# A nanobody against a MerR family regulator

A phenylalanine projects from a helix of the target, a MerR family transcriptional regulator from Desulfovibrionaceae, just beyond a short loop bearing a lysine. Around it lie further aromatic, aliphatic and charged side chains.

Target sequence: MEPKTYKIGEAARLAGVKPFVLRFWESEFPQLTPTRTPNGQRLYTDDHVRLIARIKTLLHEEGLTIDGARRRLDEQAADTGLLRHIHAELTAIRDILDRPPRDPDPLRPSAKGPLP

Starting nanobody: QVQLVETGGGLVQAGGSLRLSCAASGRPLSRYDIAWFRQAPGTEREFVALIWTTGRADYADSVKGRFVISRDNDKNMAYLQMNSLKSEDTAIYYCGAFDMDDFSDHDDPLGVDYWGQGTQVTVSS

Folding the sequences together gives this model.
């Protein structure tokens, strides 16, 4: 299934902002970089629309500066990445500890899976 | 529904200051985000400053530290205080309003719902 994309007008409408605001936020929030058609038109994804709505909340409802909102988004991304990394490390440790003693049975598949 | 009129433009020497006003009528300005744009001959309209309904302000890099946007909702006015003016600031300055309760399609390439007529600012050397 192809992901839904939106031109700037529709993305802005869905996120509850005006198209100029999106163009302005592109320069302030690197995460908001749209893809471009061959003709140079901006295409936004559902993830971008959700991010636009999140930025609106940070600026309007929480009253952050643009710098503050950028830092909040970077912190959330870093926290999510750290948690994913910790989970991967703990899973790998658990898999090592749960691995049976060396098994001479050659027909048994390896208990090790690909690591993340 | 809202009409915007800019005043305060004029001729000023480089290094000088000028204050632009944007008067709104027809509806309370408090319901709109307000922006100033400018256009020099042969160019597209360029963002200058934005003041949100919350009172936060954001600026283009070219004017940051020199210009101050503000609003007075009780007087139905928005302002652009322009300091340390340069010849590059010479342009027609426009006030624009964004109606955050109305996302109807329209033909404006910047998505501005209401424009003023503009006021000329000329900065001489």
């Amino acid at each position: 299934m192809e992901p839904k994309t939106y031109k700037i007008g529709e993305a802005a409408r869905l996120a509850g902002v005006k198209p100029f605001v999106l163009r302005f936020w592109e320069s302030e929030f690197p995460q908001l970089t749209p893809t471009r058609t061959p003709n140079g038109q901006r295409l936004y994804t559902d993830d971008h629309v959700r991010l636009i709505a999140r930025i609106k909340t940070l600026l309007h409802e929480e009253g952050l500066t643009i710098d503050g909102a950028r830092r909040r988004l970077d912190e959330q991304a870093a926290d999510t990445g750290l948690l994913r990394h910790i989970h991967a490390e703990l899973t790998a440790i658990r898999d090592i500890l749960d691995r049976p003693p060396r098994d001479p049975d050659p027909l048994r598949p390896s208990a090790k899976g690909p690591l993340p | 529904q809202v009409q915007l009129v800019e005043t305060g433009g004029g001729l000023v020497q480089a290094g000088g200051s000028l204050r632009l006003s944007c008067a709104a009528s027809g509806r309370p300005l408090s319901r709109y985000d307000i922006a100033w744009f400018r256009q020099a001959p042969g160019t597209e309209r360029e963002f200058v400053a934005l003041i949100w309904t919350t009172g936060r302000a954001d600026y283009a890099d070219s004017v940051k530290g020199r210009f101050v946007i503000s609003r007075d909702n009780d007087k139905n006015m928005a302002y652009l205080q322009m300091n340390s003016l340069k010849s590059e600031d010479t342009a027609i300055y426009y006030c624009g309003a964004f109606d955050m309760d109305d996302f109807s399609d329209h033909d404006d390439p910047l998505g501005v719902d209401y424009w003023g007529q503009g006021t000329q600012v000329t900065v001489s050397s």

All structures and binding outcomes described here were computed rather than measured. Residues are numbered sequentially along each chain, not by an antibody scheme. Each variant was made from the running best, initially the starting nanobody, whose placement on the target was uncertain.

## CDR2 and the CDR3 loop

The substitution Arg56Ile was made in CDR2, and the predicted outcome was a decline in binding. A long cation became a branched hydrocarbon, but neither form docked reliably, so no contact could explain the difference.

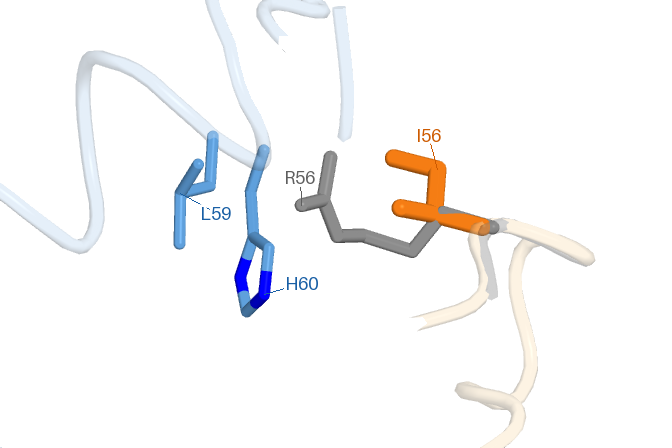
Arg56Ile near target Leu59 and His60, with the old side chain overlaid in gray, the new one in orange and target residues in blue. Throughout, dashed lines are the polar contacts of just the one model drawn; only those that persist from model to model count as bonds in the text.

The Met100Tyr form was predicted to grip the target less tightly. A rigid aromatic ring may have suited this CDR3 position less well than flexible methionine, although both complexes were too uncertain to tell.

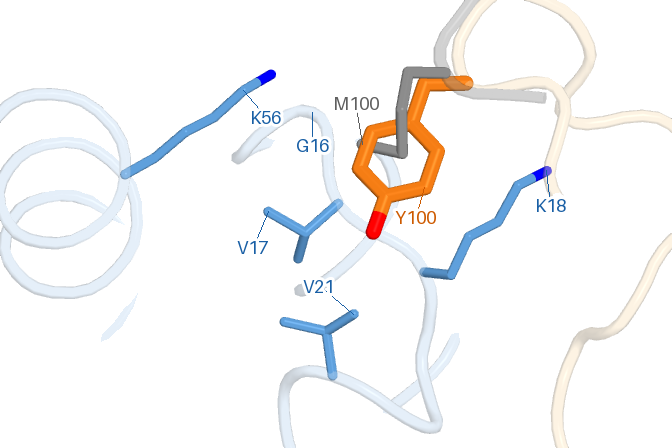
Met100Tyr beside target Val17, Lys18, Val21 and Lys56.

Phe98Tyr, also in CDR3, was predicted to reduce affinity. It added only a hydroxyl, a group that is costly to bury without a partner, but no dependable structure showed whether that was the cause.

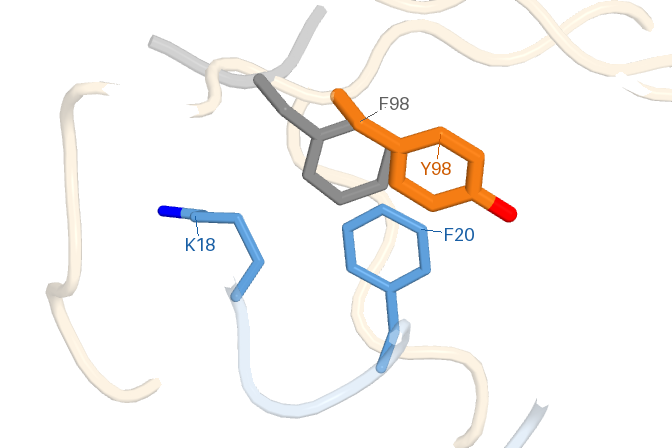
Phe98Tyr beside target Lys18 and Phe20.

Next to the running best, the Asp105Glu variant bound better in the model and was carried forward. The complex now had a definable arrangement, yet the longer CDR3 acid made no lasting contact with the target. Its effect may have been indirect, through the conformation of the loop.

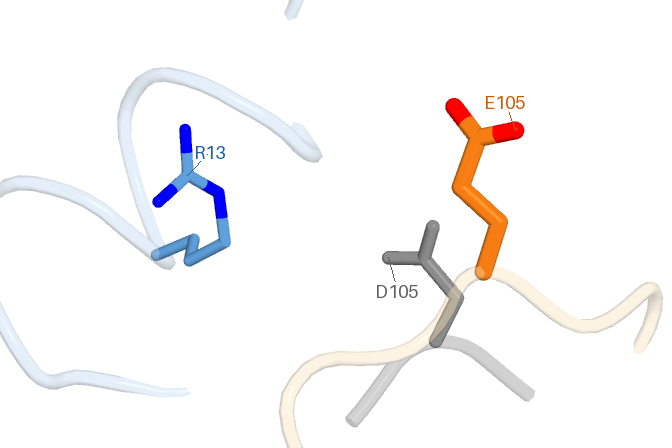
Asp105Glu with target Arg13.

In simulations, the Arg56Val variant bound far less favorably than the running best. Arginine had lain against target Leu59 and His60 and hydrogen-bonded to the backbone of target Leu64. Valine offered neither that reach nor a side-chain donor, which plausibly explained why the variant found no secure placement.

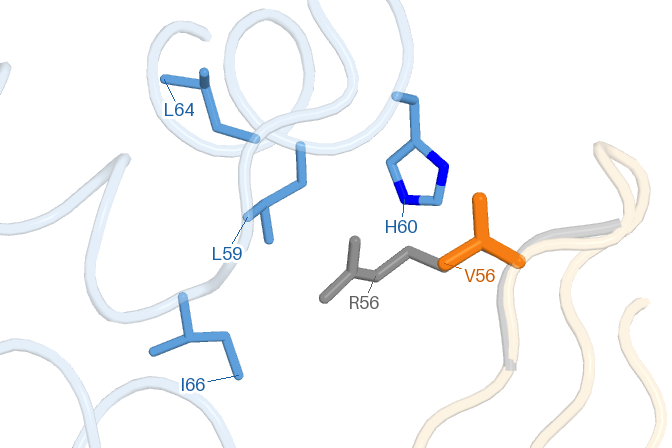
Arg56Val superposed on the earlier complex, near target Leu59, His60, Leu64 and Ile66.

## CDR3 along the target's Gly16–Lys18 loop

Phe103Trp + Leu110Arg was introduced next, and predicted binding declined. Phe103 had rested on target Arg13, Gly16, Val17 and Lys18, while Leu110 had grazed target Phe20 and Arg23. The variant no longer docked reliably. Either the larger ring or a new cation near Arg23 could have been responsible.

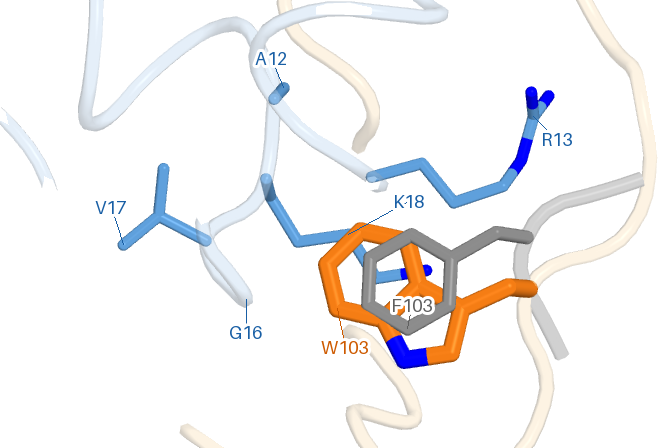
The Phe103Trp substitution beside target Arg13, Gly16, Val17 and Lys18.

The Phe103Gln + Gly111Glu form was predicted to grip more tightly and became the running best. Gln103 kept only phenylalanine's contact with target Arg13. Glu111, replacing a glycine with no persistent contact, packed against target Arg13, Lys18 and Pro19, formed a salt bridge with Arg13 and hydrogen-bonded through its backbone to Lys18.

Elsewhere, binder Ala35 met target Phe20, Met100 met target Val21, and Asp101 paired with target Lys56. Target Lys18 lost its hydrogen bonds to the backbones of binder Asp99 and Asp102 and its salt bridge to Asp113. An added acid seemed well matched to this basic surface, but neither substitution could be credited alone.

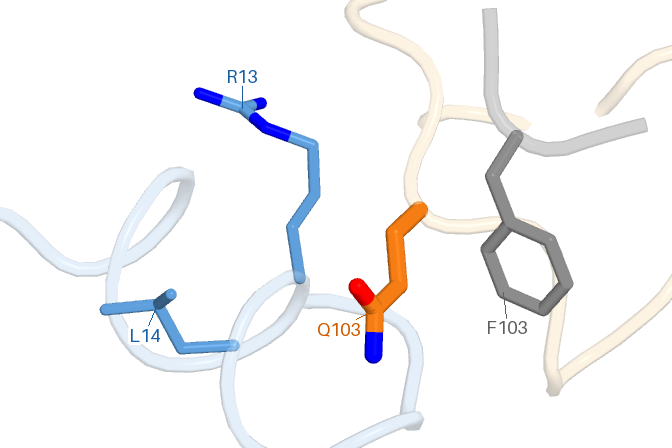
Phe103Gln, with the old binder overlaid, near target Arg13 and Leu14.

The reversion Glu105Asp was predicted to reduce affinity. Glu105 had by now come to rest against target Arg13; aspartate lost that contact, and the salt bridge from binder Glu111 to Arg13 also disappeared. With charge unchanged, the extra methylene appeared to matter, as the opposite substitution had suggested.

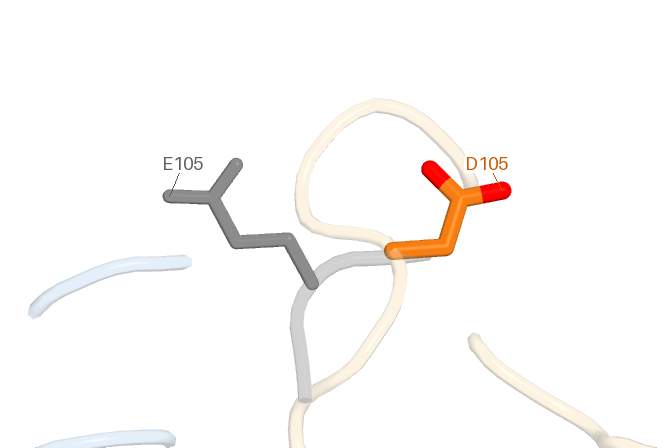
Glu105Asp, with the old binder overlaid and no target residue close enough to be drawn.

Next to the running best, the Met100Leu variant bound far worse in the model and had no well-defined position. Methionine had fitted against target Val17, Lys18 and Val21. Since leucine is similarly hydrophobic, its branched shape was the likelier problem.

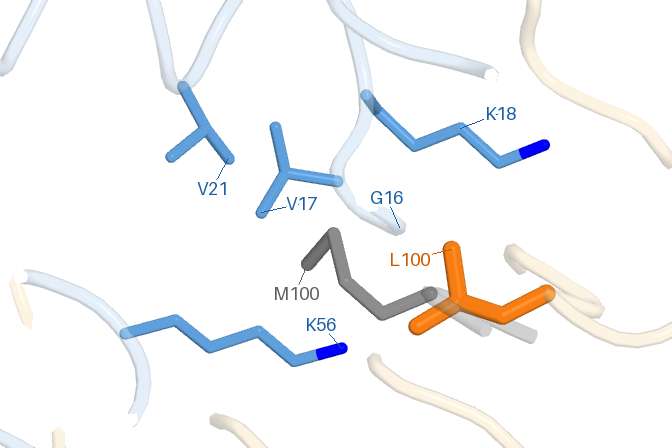
Met100Leu beside target Val17, Lys18, Val21 and Lys56.

In simulations, the Gln103Asp variant bound far less favorably. Glutamine had leaned on target Arg13, and although an acid might seem a natural partner for arginine, no reliable complex formed. Aspartate may have been too short, or too costly to strip of water.

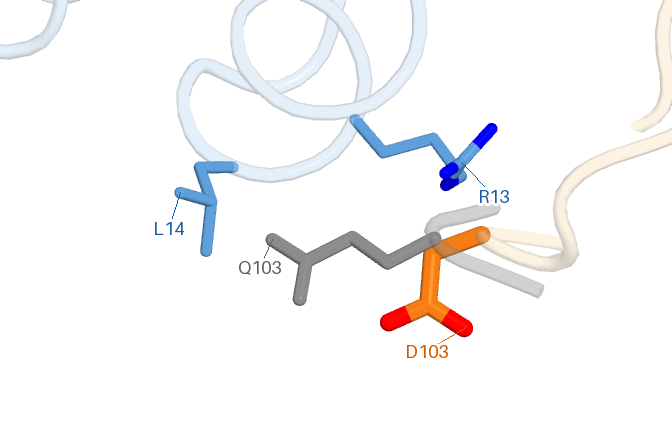
Gln103Asp superposed on the earlier complex, near target Arg13 and Leu14.

Gln103Met was made at the same position; predicted binding improved, and the substitution was kept. Methionine left target Arg13 and lay along Gly16, Val17 and Lys18, the stretch phenylalanine had once covered. A flexible, nonpolar chain probably suited the loop's backbone and hydrocarbon surfaces.

Binder Pro109 also gained contacts with target Gly9 and Pro19, and Met100 exchanged target Lys18 and Val21 for Lys56. Binder Arg56 lost its hydrogen bond to the backbone of target Leu64.

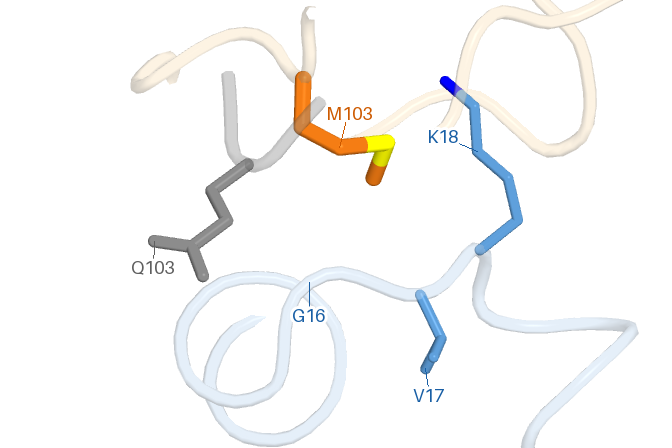
Gln103Met, with the old binder overlaid, beside target Gly16, Val17 and Lys18.

On this new background, the Met100Leu form was again predicted to grip far less tightly. Methionine had been touching target Val17 and Lys56, whereas leucine left the complex ill-defined. Together with the tyrosine result, this suggested a need for a slender, unbranched chain.

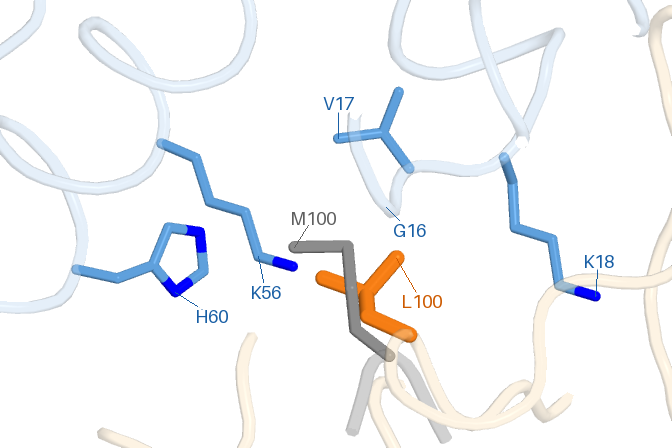
Met100Leu superposed on the earlier complex, near target Val17, Lys18, Lys56 and His60.

Thr54Ser + Met103Glu was predicted to reduce affinity sharply, and the variant could not be placed with confidence. Thr54 in CDR2 had only brushed target His60, while Met103 had covered target Gly16 to Lys18. Replacing that nonpolar contact with a charge would fit the aspartate result, though the serine's share remained unknown.

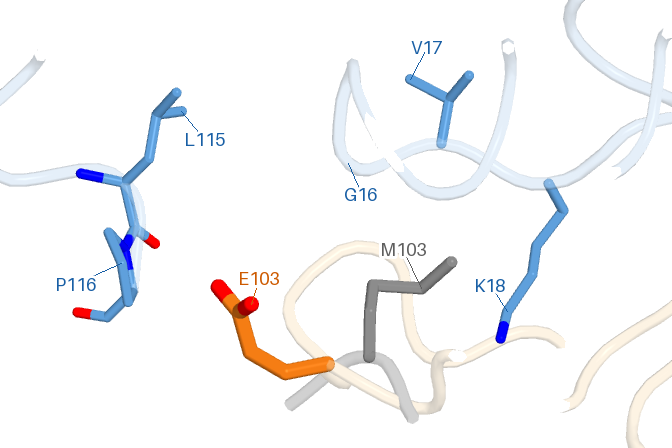
The Met103Glu substitution beside target Gly16, Val17 and Lys18.

Next to the running best, the Asp113Lys variant bound far worse in the model. Asp113 in CDR3 had by then regained its salt bridge with target Lys18. Reversing the charge presumably turned attraction into repulsion, and no dependable arrangement remained.

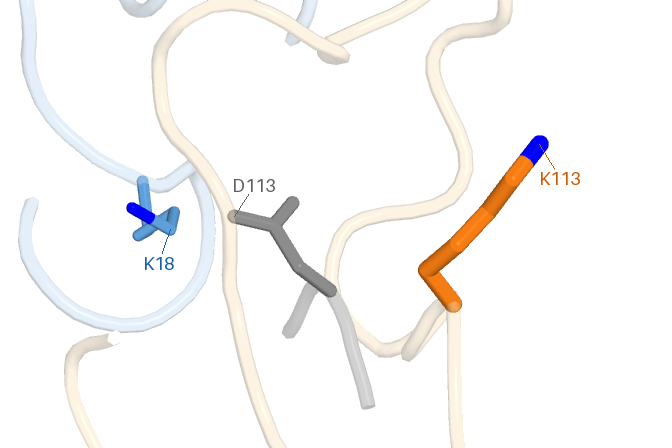
Asp113Lys with target Lys18.

## CDR1, CDR2 and the target's helices

In simulations, the Ala35Phe variant bound far less favorably and lacked a reliable placement. The methyl group of Ala35, in CDR1, had already been touching target Phe20. A second ring probably filled the space that the target's own ring needed.

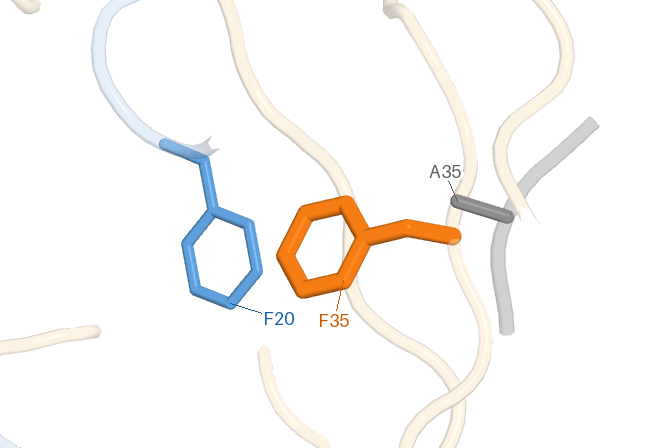
Ala35Phe with target Phe20.

Asp58Met + Val112Pro was then introduced, and predicted binding declined steeply. Asp58 in CDR2 had packed against target Phe24, and Val112 in CDR3 had lightly touched target Lys18 and Phe20. Proline may have distorted the backbone between Glu111 and Asp113, but without a trustworthy complex or single variants, the two effects could not be separated.

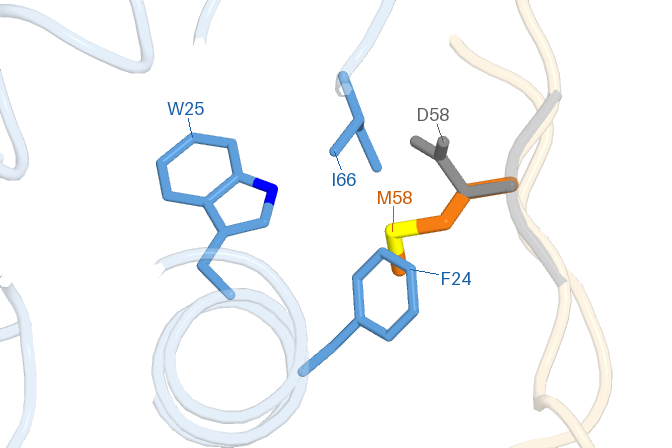
Asp58Met superposed on the earlier complex, near target Phe24, Trp25 and Ile66.

The Thr53Lys form was predicted to grip more tightly and was carried forward. Neither threonine nor lysine at this CDR2 position kept any regular contact with the target, so the contacts did not explain the gain.

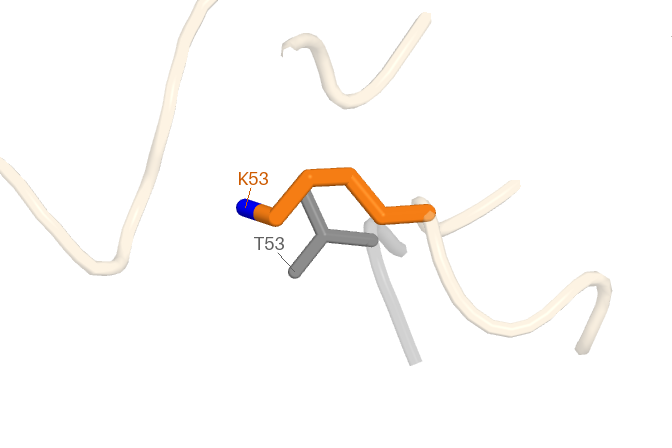
Thr53Lys, with no target residue close enough to be drawn.

Arg56Ala, compared with the running best, was predicted to reduce affinity. Arginine had been only skimming target Leu59 and Ile66, but alanine lost even that, and binder Leu50 also left target Phe20. As with isoleucine and valine, a shorter, uncharged residue seemed a poor replacement, perhaps because arginine helped to orient the binder.

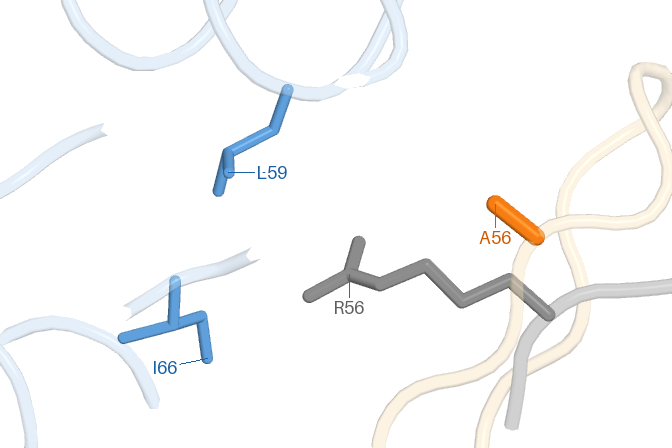
Arg56Ala near target Leu59 and Ile66.

## The interface as a whole

The best design carried Thr53Lys + Phe103Met + Asp105Glu + Gly111Glu. It was predicted to bind far better than the starting nanobody, with moderate confidence in the modelled interface.

Final nanobody: QVQLVETGGGLVQAGGSLRLSCAASGRPLSRYDIAWFRQAPGTEREFVALIWKTGRADYADSVKGRFVISRDNDKNMAYLQMNSLKSEDTAIYYCGAFDMDDMSEHDDPLEVDYWGQGTQVTVSS

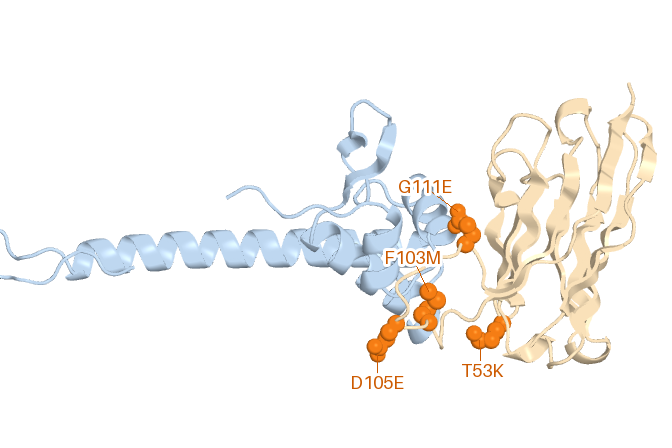
The final complex, with the target in pale blue, the binder in pale orange and side chains that differ from the start as orange spheres.

The predictions favored a nonpolar cradle for target Phe20, built from binder Phe37, Phe47, Leu50 and Phe98, with a small Ala35 leaving room for the ring. Beside it, binder Phe47 and Asp58 met target Phe24, and Trp52 met target Val21 and His60. Flexible methionines were preferred along the neighboring surface: Met100 against target Val17, Trp25 and Lys56, and Met103 across the target's Gly16–Lys18 loop.

Around this core, the models favored complementary polar groups. Binder Asp113 paired with target Lys18, while Glu111 now paired with target Arg23 and hydrogen-bonded to the backbone of Phe20. Binder Asp101 hydrogen-bonded to target His60, and framework Lys64 paired with target Glu28, although binder Asp61 placed a like charge close by. Lys53, Arg56 and Glu105 were also preferred in the binder despite little or no direct contact in the final complex.

The predictions argued against bulk at binder position 35, short nonpolar residues at 56, tyrosine at 98, branched or aromatic side chains at 100, an acid at 103 and a positive charge at 113.